# Mutating a nanobody against bacterial ribonuclease P protein

The target is the bacterial ribonuclease P protein component: MAKRYGLSRRERLRSDADFDRIFQNRCSAADEWLVVLVAANQLSWSRVGLAVARKWGKGHVRNRVRRLLREAFRLCKPEIPTGFDFVLLPRKIEGLTLQQLLQSLPKLARQAVRRWENHAQQSGESSAWPSRKPPRRCE

The starting nanobody, numbered sequentially along its chain: QVQLQESGGGLVQPGGSLRLSCAASGSTSSFVDMGWYRQAPGKQREPVAISPVFSSPEYAEPVKGRFTISRDNAQNKVYLQMNSLKPEDTAVYYCWLDNLRRGRESWGQGTQVTVSS

Folding the sequences together gives this model.
């Protein structure tokens, strides 16, 4: 059976432990529509997770928002920095479209990663072996 | 599976105070909203106070200025300080948790708060 190219299982954050690590070690960026959290990973690719609060509505509404967020990440992959884990949270869903997310997501992802990189540089840390460097949280 | 355990309910006179506590155990996550709902006899369960993980607390209008929600994310606990209690606050108070990743809510068994002379 042929499968569409898209977000594979390895590109999705699936465990509470993954989310907890990002929560504790994140940098972030946001606009009117979207919050993007980022933390470095030890992989040659990036992964994505979604966090959609119950306040956004009934299950079908929240599932539509999740589908929009996943689709936007899939389509933006060429513009997304590699080697990071991302968590996406909606900030506004009234009027939210895929086109809006395609503009917001790559911009915010690069901004959050730049903040991460600047934080690591300002701390005076460098590592030839990223797997041994502990994650760091920034603003 | 998250389990929620409430404590701190009881009988109090009008104008008094109570502090409710709720501990979450089991498979918990940092990406959770927590809060309190209540249900008076013959009424529908209603939100009282919600502490979202990434924003300021939200309160129902009847309790604003009297109730304060707080949380300890390290211990997965949420608290509700209830001051200036009124007979209208009499209800079963339920701890509530929303797992933003899984899209799943959890409820405690509830604790009775009774405000009476």
């Amino acid at each position: 059976m042929a499968k569409r190219y898209g977000l594979s299982r390895r590109e999705r954050l699936r465990s509470d432990a993954d989310f907890d690590r990002i929560f504790q070690n994140r940098c972030s960026a946001a606009d009117e529509w979207l919050v993007v959290l980022v933390a470095a990973n030890q992989l040659s690719w990036s992964r994505v997770g979604l966090a959609v609060a119950r306040k956004w509505g009934k299950g079908h509404v929240r599932n539509r928002v999740r589908r929009l967020l996943r689709e936007a990440f899939r389509l933006c992959k060429p513009e997304i920095p590699t080697g990071f884990d991302f968590v996406l949270l909606p900030r506004k869903i009234e009027g939210l479209t895929l086109q809006q997310l395609l503009q917001s997501l790559p911009k915010l992802a690069r901004q959050a990663v730049r903040r991460w990189e600047n934080h690591a540089q300002q701390s005076g840390e460098s590592s030839a072996w990223p797997s041994r460097k502990p994650p760091r949280r920034c603003e | 599976q998250v389990q929620l355990q409430e404590s701190g309910g009881g009988l109090v006179q009008p104008g008094g105070s109570l502090r409710l506590s709720c501990a979450a155990s089991g498979s918990t996550s940092s990406f959770v909203d927590m809060g309190w709902y209540r249900q008076a006899p013959g009424k529908q369960r209603e939100p009282v106070a919600i502490s979202p993980v990434f924003s300021s607390p939200e309160y129902a209008e009847p309790v604003k200025g009297r109730f304060t929600i707080s949380r300890d994310n390290a211990q997965n606990k949420v608290y509700l300080q209830m001051n200036s209690l009124k007979p209208e606050d009499t209800a079963v108070y339920y701890c509530w948790l929303d797992n933003l990743r899984r899209g799943r809510e959890s409820w405690g068994q509830g604790t009775q708060v009774t405000v009476s002379s």

All structures and binding outcomes here are computed predictions, not measurements.

## Design 1: V32L

Is predicted binding impaired by the nanobody mutation V32L?

Not at all; it is enhanced in the model. Neither valine nor the longer leucine makes steady contact with the target from this CDR1 position, so the contacts do not explain the gain. An indirect effect on the loop's shape is possible. The V32L design becomes the current lead.

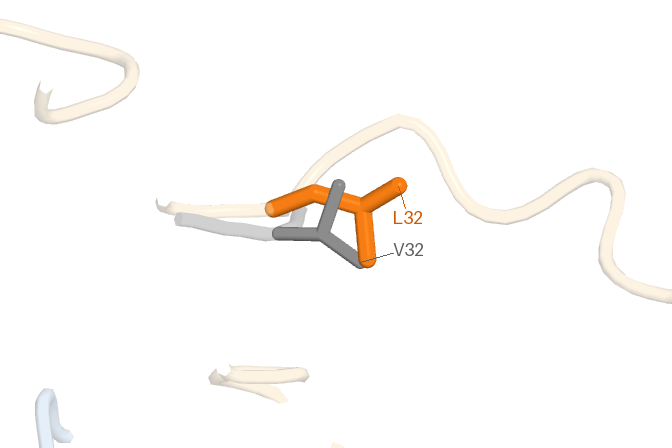
Close-up of V32L, with the old side chain gray and the new one orange; target residues, otherwise blue, are too distant to appear. In every panel, a dashed line is a polar contact in that particular model; the discussion ignores those that don't recur across predictions.

## Design 2: L100M+E105Q

Is the L100M+E105Q design expected to bind more tightly than the current lead?

No, it is expected to bind far less tightly. In CDR3, M100 keeps leucine's backbone hydrogen bond with target V52 and its packing against target A51 and A53, but no longer packs against V52. Q105 still lies against target R54, with a hydrogen bond replacing the salt bridge. Poorer hydrophobic fit, the lost charge pair or both could be responsible. Neither mutation is kept.

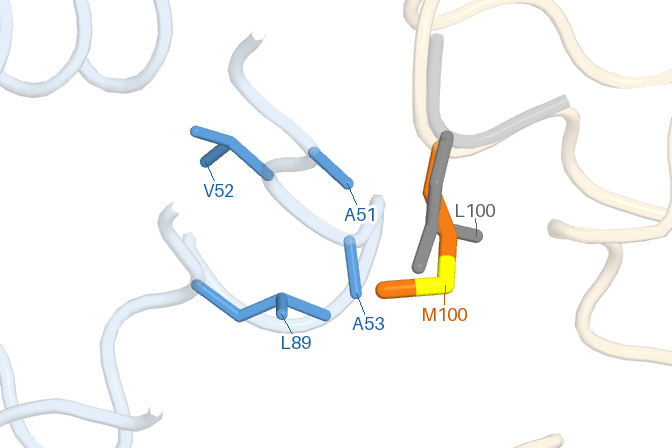
L100M beside target A51, V52, A53 and L89.

## Design 3: T28G+S30G

How does T28G+S30G compare with the current lead in predicted affinity?

It outperforms the lead in the prediction. In CDR1, S30 hydrogen-bonds to target D20 and rests against target F23, whereas G30 only grazes these helix residues. Position 28 hardly reaches the target either way. Meanwhile, binder F54 in CDR2 gains packing against target R26.

Glycine's small size and flexibility may let the loops settle more favorably, though neither mutation can be credited alone. Both join V32L in the current lead.

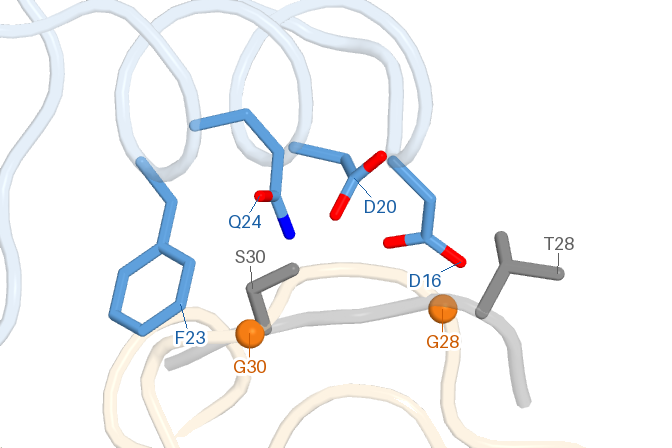
T28G+S30G with target D16, D20, F23 and Q24.

## Design 4: F31L

How does F31L stack up against the current lead on modeled binding?

It comes in behind. Binder F31 in CDR1 spans a hydrophobic patch formed by target F19 and F23 on a helix and L37 and V87 on strands. Leucine keeps only the helix pair, and a new backbone hydrogen bond from binder G30 to target D20 does not make up the difference. The patch seems to need the reach of the phenyl ring, so F31 stays.

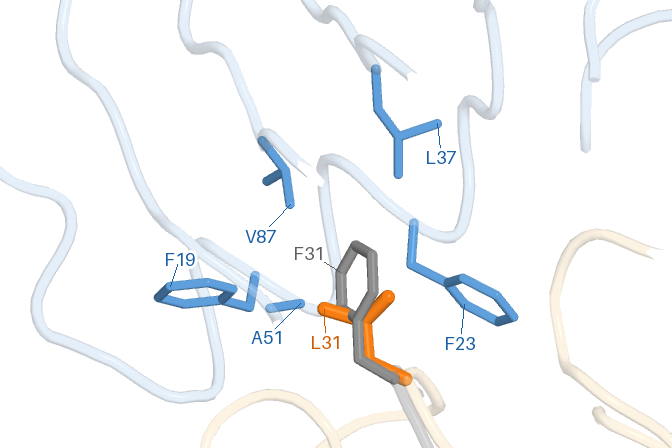
F31L among target F19, F23, L37, A51 and V87.

## Design 5: G103D

Is the G103D design predicted to be a stronger binder than the current lead?

No, the prediction is about equivalent. G103 in CDR3 only brushes target R54, R62 and R66. Aspartate forms salt bridges with these arginines and packs against R66, while binder F31 adds contact with target L89.

The added contacts leave the tie unexplained, although the cost of stripping water from charged groups can offset their attraction. The lead keeps G103.

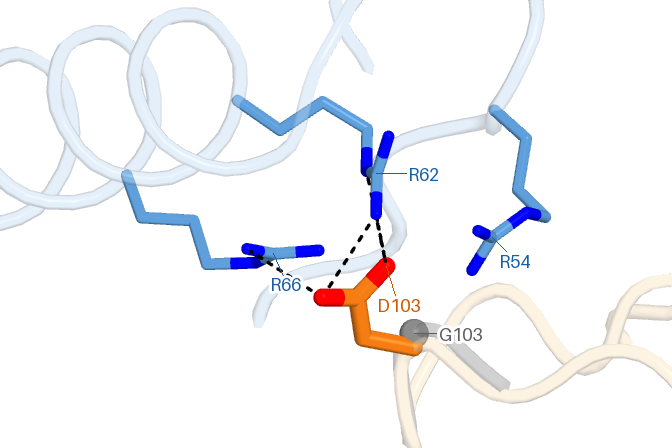
G103D with target R54, R62 and R66.

## Design 6: F31Y

Does F31Y confer improved recognition of the target in the model?

No, predicted recognition worsens greatly. The variant cannot be placed reliably on the target, so its contacts are unknown. Binder F31 sits among target F19, F23, L37 and V87, and tyrosine's added hydroxyl may be too polar or too bulky for that setting. The mutation is dropped.

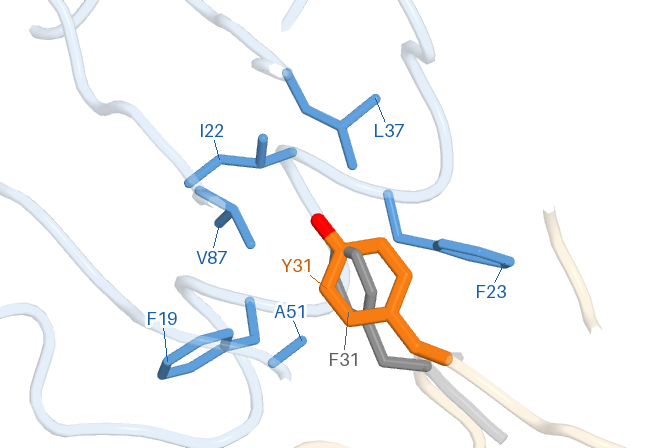
F31Y with target F19, I22, F23, L37, A51 and V87.

## Design 7: G30E+S55L

Is computed binding impaired by G30E+S55L?

Yes, severely, according to the model. In the lead, binder G30 lightly touches target D20 and F23, and binder S55 in CDR2 skims target K55. No trustworthy pose emerges for the variant. Glutamate might be repelled by target D20, but its effect cannot be separated from the leucine's. The lead is unchanged.

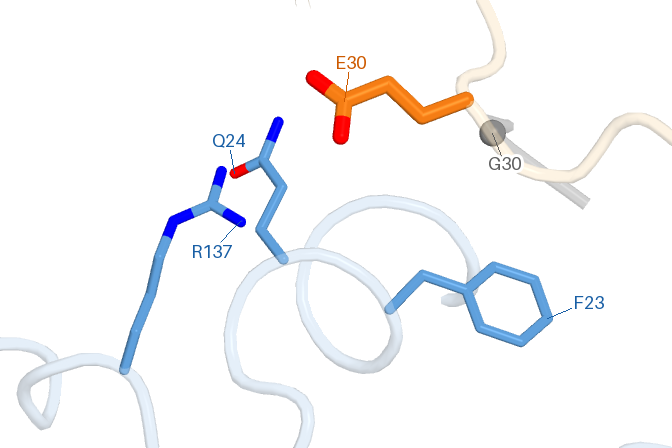
G30E with target F23, Q24 and R137.

## Design 8: L100R

Is the L100R design predicted to bind more tightly than the current lead?

No, the prediction is for much looser binding. Binder L100 nestles against target A51, V52 and A53, where a strand gives way to a loop, and shares a backbone hydrogen bond with V52. With arginine, the binding arrangement is uncertain. A long, charged side chain probably suits this nonpolar stretch poorly, and L100 remains.

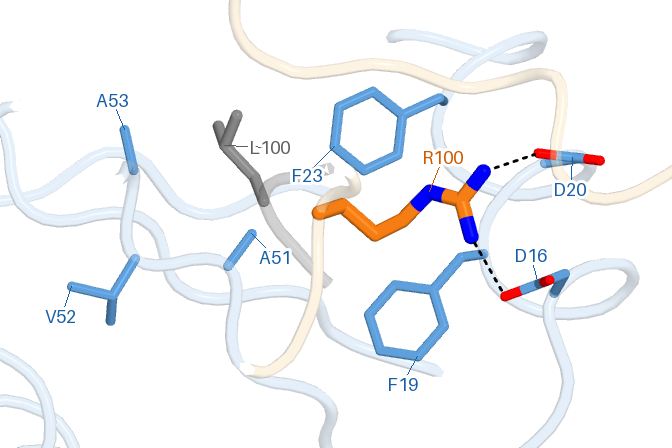
L100R with target residues including F19, A51, V52 and A53.

## Design 9: S29E+R102E

How does the expected affinity of S29E+R102E compare with that of the current lead?

It is expected to fall far short. In the lead, S29 in CDR1 makes glancing contact with target D16, F19 and D20, and R102 in CDR3 forms a salt bridge with target D16. The variant has no dependable pose. Both mutations put negative charge near an acidic helix, so repulsion is plausible, but neither is tested alone. Both are discarded.

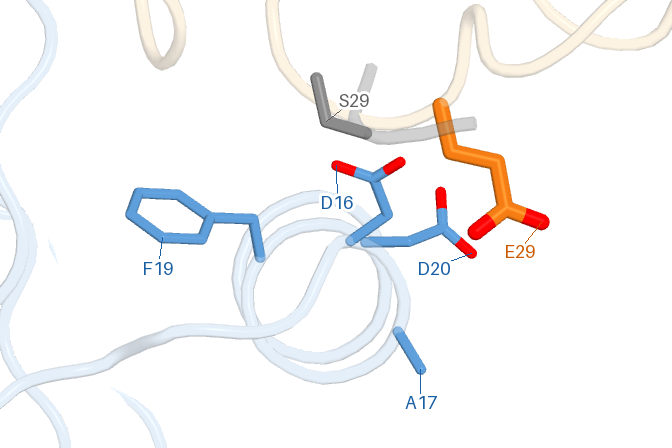
S29E, with the variant laid onto the earlier design's pose, beside target D16, A17, F19 and D20.

## Design 10: V53R+G103Y

How does V53R+G103Y stack up against the current lead on predicted binding?

It lands far behind. Binder V53 in CDR2 normally packs against target F23, while binder G103 lies at the edge of target R54, R62 and R66. The variant's placement is too uncertain to give contacts. Arginine may spoil a hydrophobic contact, or tyrosine may crowd a site that accepts the smaller aspartate. Neither is carried forward.

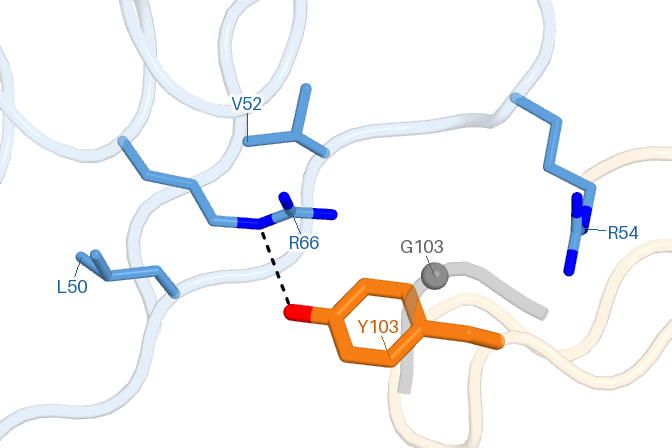
G103Y with target L50, V52, R54 and R66.

## Design 11: F31Y+D98G

Is F31Y+D98G modeled as a stronger binder than the current lead?

No, it is modeled as far weaker. In the lead, binder F31 occupies the hydrophobic patch, and D98 in CDR3 packs against target R54 and hydrogen-bonds to its backbone. The variant yields no reliable complex. Because F31Y alone already causes a large predicted loss, this design says little about D98G. The lead stands.

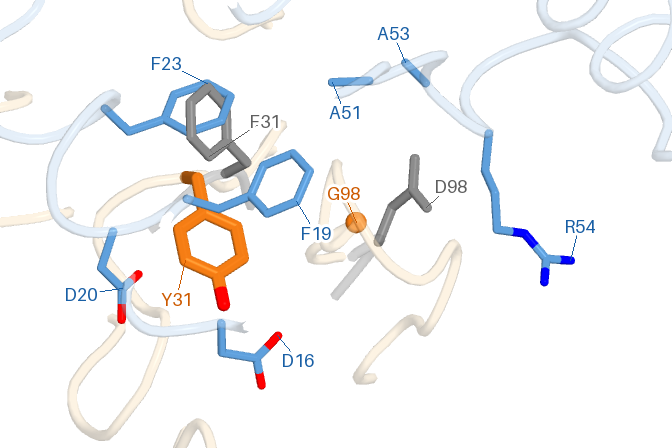
F31Y+D98G with target residues including F19, F23, A51, A53 and R54.

## Design 12: G30W

Is G30W predicted to improve recognition of the target?

No, computed recognition worsens sharply. Where binder G30 scarcely meets the helix, W30 packs against target F23 and makes a backbone hydrogen bond to target D20. However, binder F54 loses its packing against target R26, the contact that appears with T28G+S30G. The bulky indole may gain local contact at the expense of the wider fit. G30 is retained.

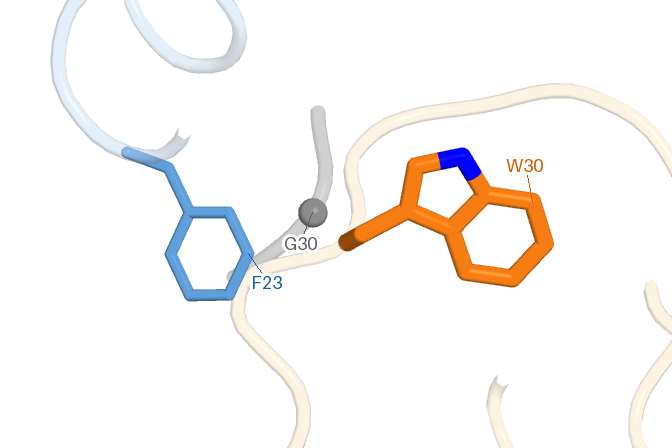
G30W beside target F23.

## Design 13: L100V

Is modeled binding impaired by L100V?

Yes, the predicted loss is large. Like leucine, binder V100 packs against target A51, V52 and A53 and keeps the backbone hydrogen bond with V52, so the contacts offer no explanation. Valine is shorter and branches closer to the backbone, which might alter the depth of packing or the shape of CDR3. The lead keeps leucine.

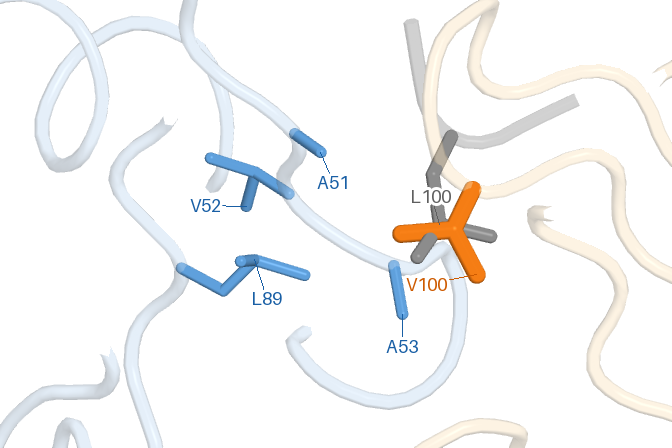
L100V with target A51, V52, A53 and L89.

## Design 14: R101Y

Is the R101Y design expected to bind more tightly than the current lead?

Yes, tighter binding is predicted. R101 in CDR3 forms a salt bridge with target D16, hydrogen-bonds to the backbone of target R14 and packs against target S15 and F19. Y101 instead hydrogen-bonds to D16 and packs against both D16 and F19.

Tyrosine may suit this part of the helix by offering a ring to the aromatic residue and a hydroxyl to the acidic one. R101Y enters the current lead.

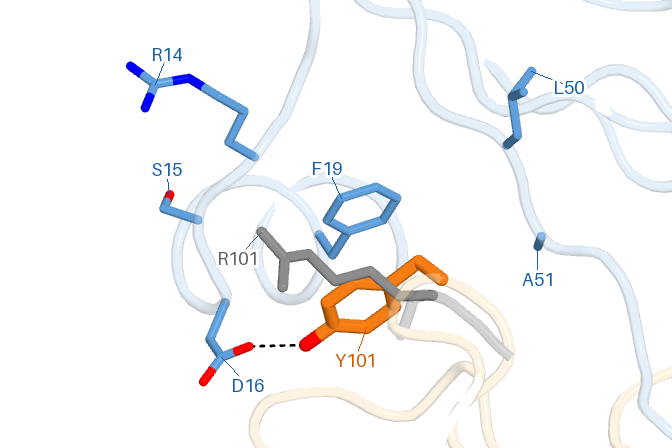
R101Y with target R14, S15, D16, F19, L50 and A51.

## Design 15: F31Y

How does F31Y, made on the current lead, compare with that lead in computed affinity?

It falls far short in the prediction. Binder Y31 lies against target F23 and R26, giving up phenylalanine's contacts with target F19, L37 and V87. Binder S29 and V53 lose their packing on the target helix, while binder Y101 and R102 gain contacts there. This rearrangement suggests that the hydrophobic patch does not accommodate the hydroxyl. F31 stays.

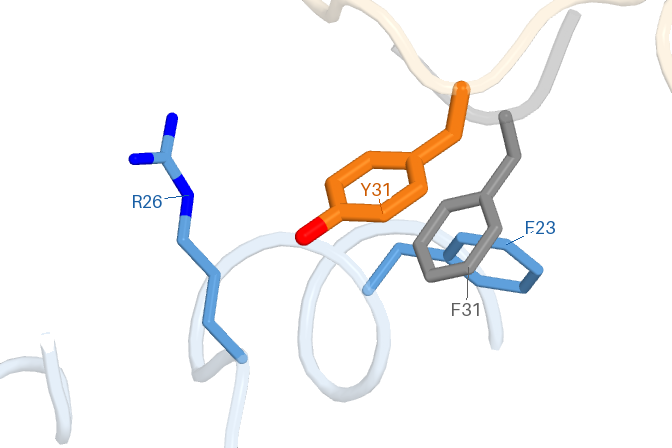
F31Y, with the old binder laid onto the new pose, beside target F23 and R26.

## Design 16: G30S+F54N

How does G30S+F54N stack up against the current lead on expected binding?

It trails by a wide margin. Binder S30 hydrogen-bonds to target D20 and the backbone of F19 and packs against F23. Its neighbor S29 trades helix packing for a backbone hydrogen bond, and binder L100 adds packing on target V52. In CDR2, F54 covers target F23, R26, L37 and L89, whereas the small, polar N54 merely grazes target V35 and L89.

Losing the ring is a likely cause, but the serine may contribute too. Neither mutation is kept.

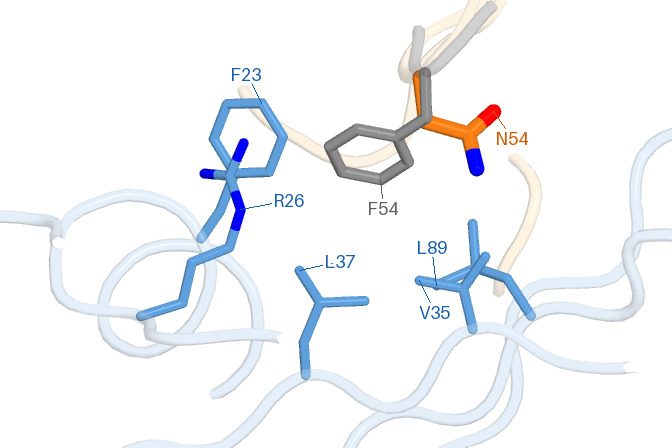
F54N with target F23, R26, V35, L37 and L89.

## Design 17: Y101F

Does Y101F confer improved recognition of the target in the prediction?

No, modeled recognition becomes much worse. Binder F101 still packs against target D16 and F19 but has no hydroxyl to hydrogen-bond with D16. Tyrosine and arginine both give that aspartate a polar partner, which suggests that a ring alone is insufficient here. Y101 remains.

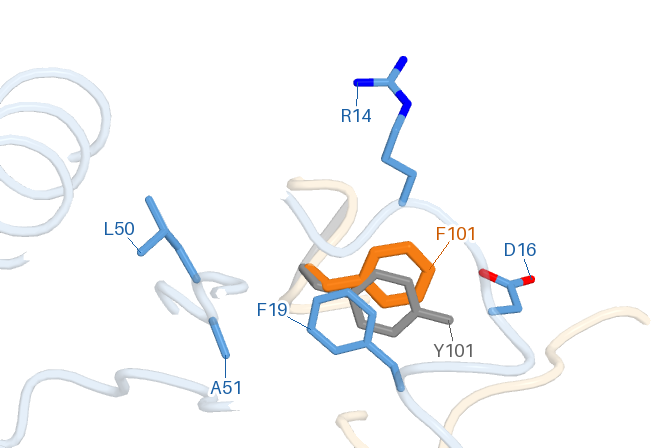
Y101F with target R14, D16, F19, L50 and A51.

## The resulting nanobody

The best design overall carries T28G+S30G+V32L+R101Y. It is predicted to bind far better than the starting nanobody, and its interface is modeled with confidence.

Its sequence: QVQLQESGGGLVQPGGSLRLSCAASGSGSGFLDMGWYRQAPGKQREPVAISPVFSSPEYAEPVKGRFTISRDNAQNKVYLQMNSLKPEDTAVYYCWLDNLYRGRESWGQGTQVTVSS

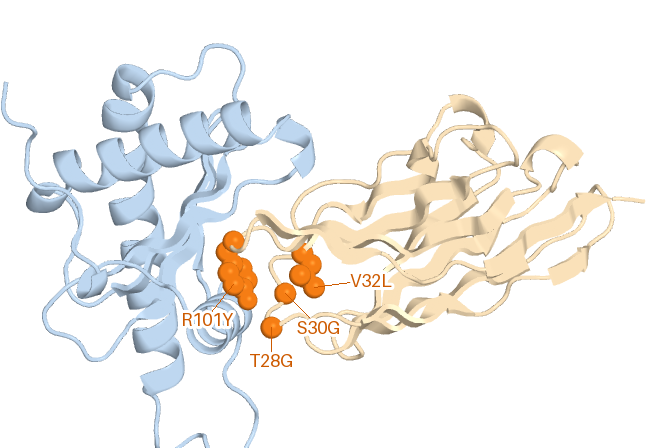
The whole final complex, with the target pale blue, the binder pale orange and the side chains that differ from the start as orange spheres.

## What this target wants from a binder

The predictions favor nonpolar rings at binder positions 31 and 54, which together cover target F19, F23, L37, V87 and L89, with binder V53 alongside. They favor leucine at 100, paired through its backbone with target V52, and tyrosine at 101, which combines packing with a hydrogen bond to target D16. The same hydroxyl that appears valuable at 101 is strongly disfavored at 31. In CDR1, the models also prefer leucine at 32 and glycines at 28 and 30, taken as a pair.

Around this core, the favored design pairs binder R102 with target D16, and binder D98, E105 and E58 with the basic target residues R54 and K55, although their separate contributions are unresolved. Extra salt bridges from position 103 bring no predicted gain.

The predictions argue against leucine or tyrosine at 31, tryptophan at 30, valine or arginine at 100, and phenylalanine at 101. Less directly, through paired mutations, they also discourage acidic side chains near target D16 and D20 and a small polar replacement for binder F54.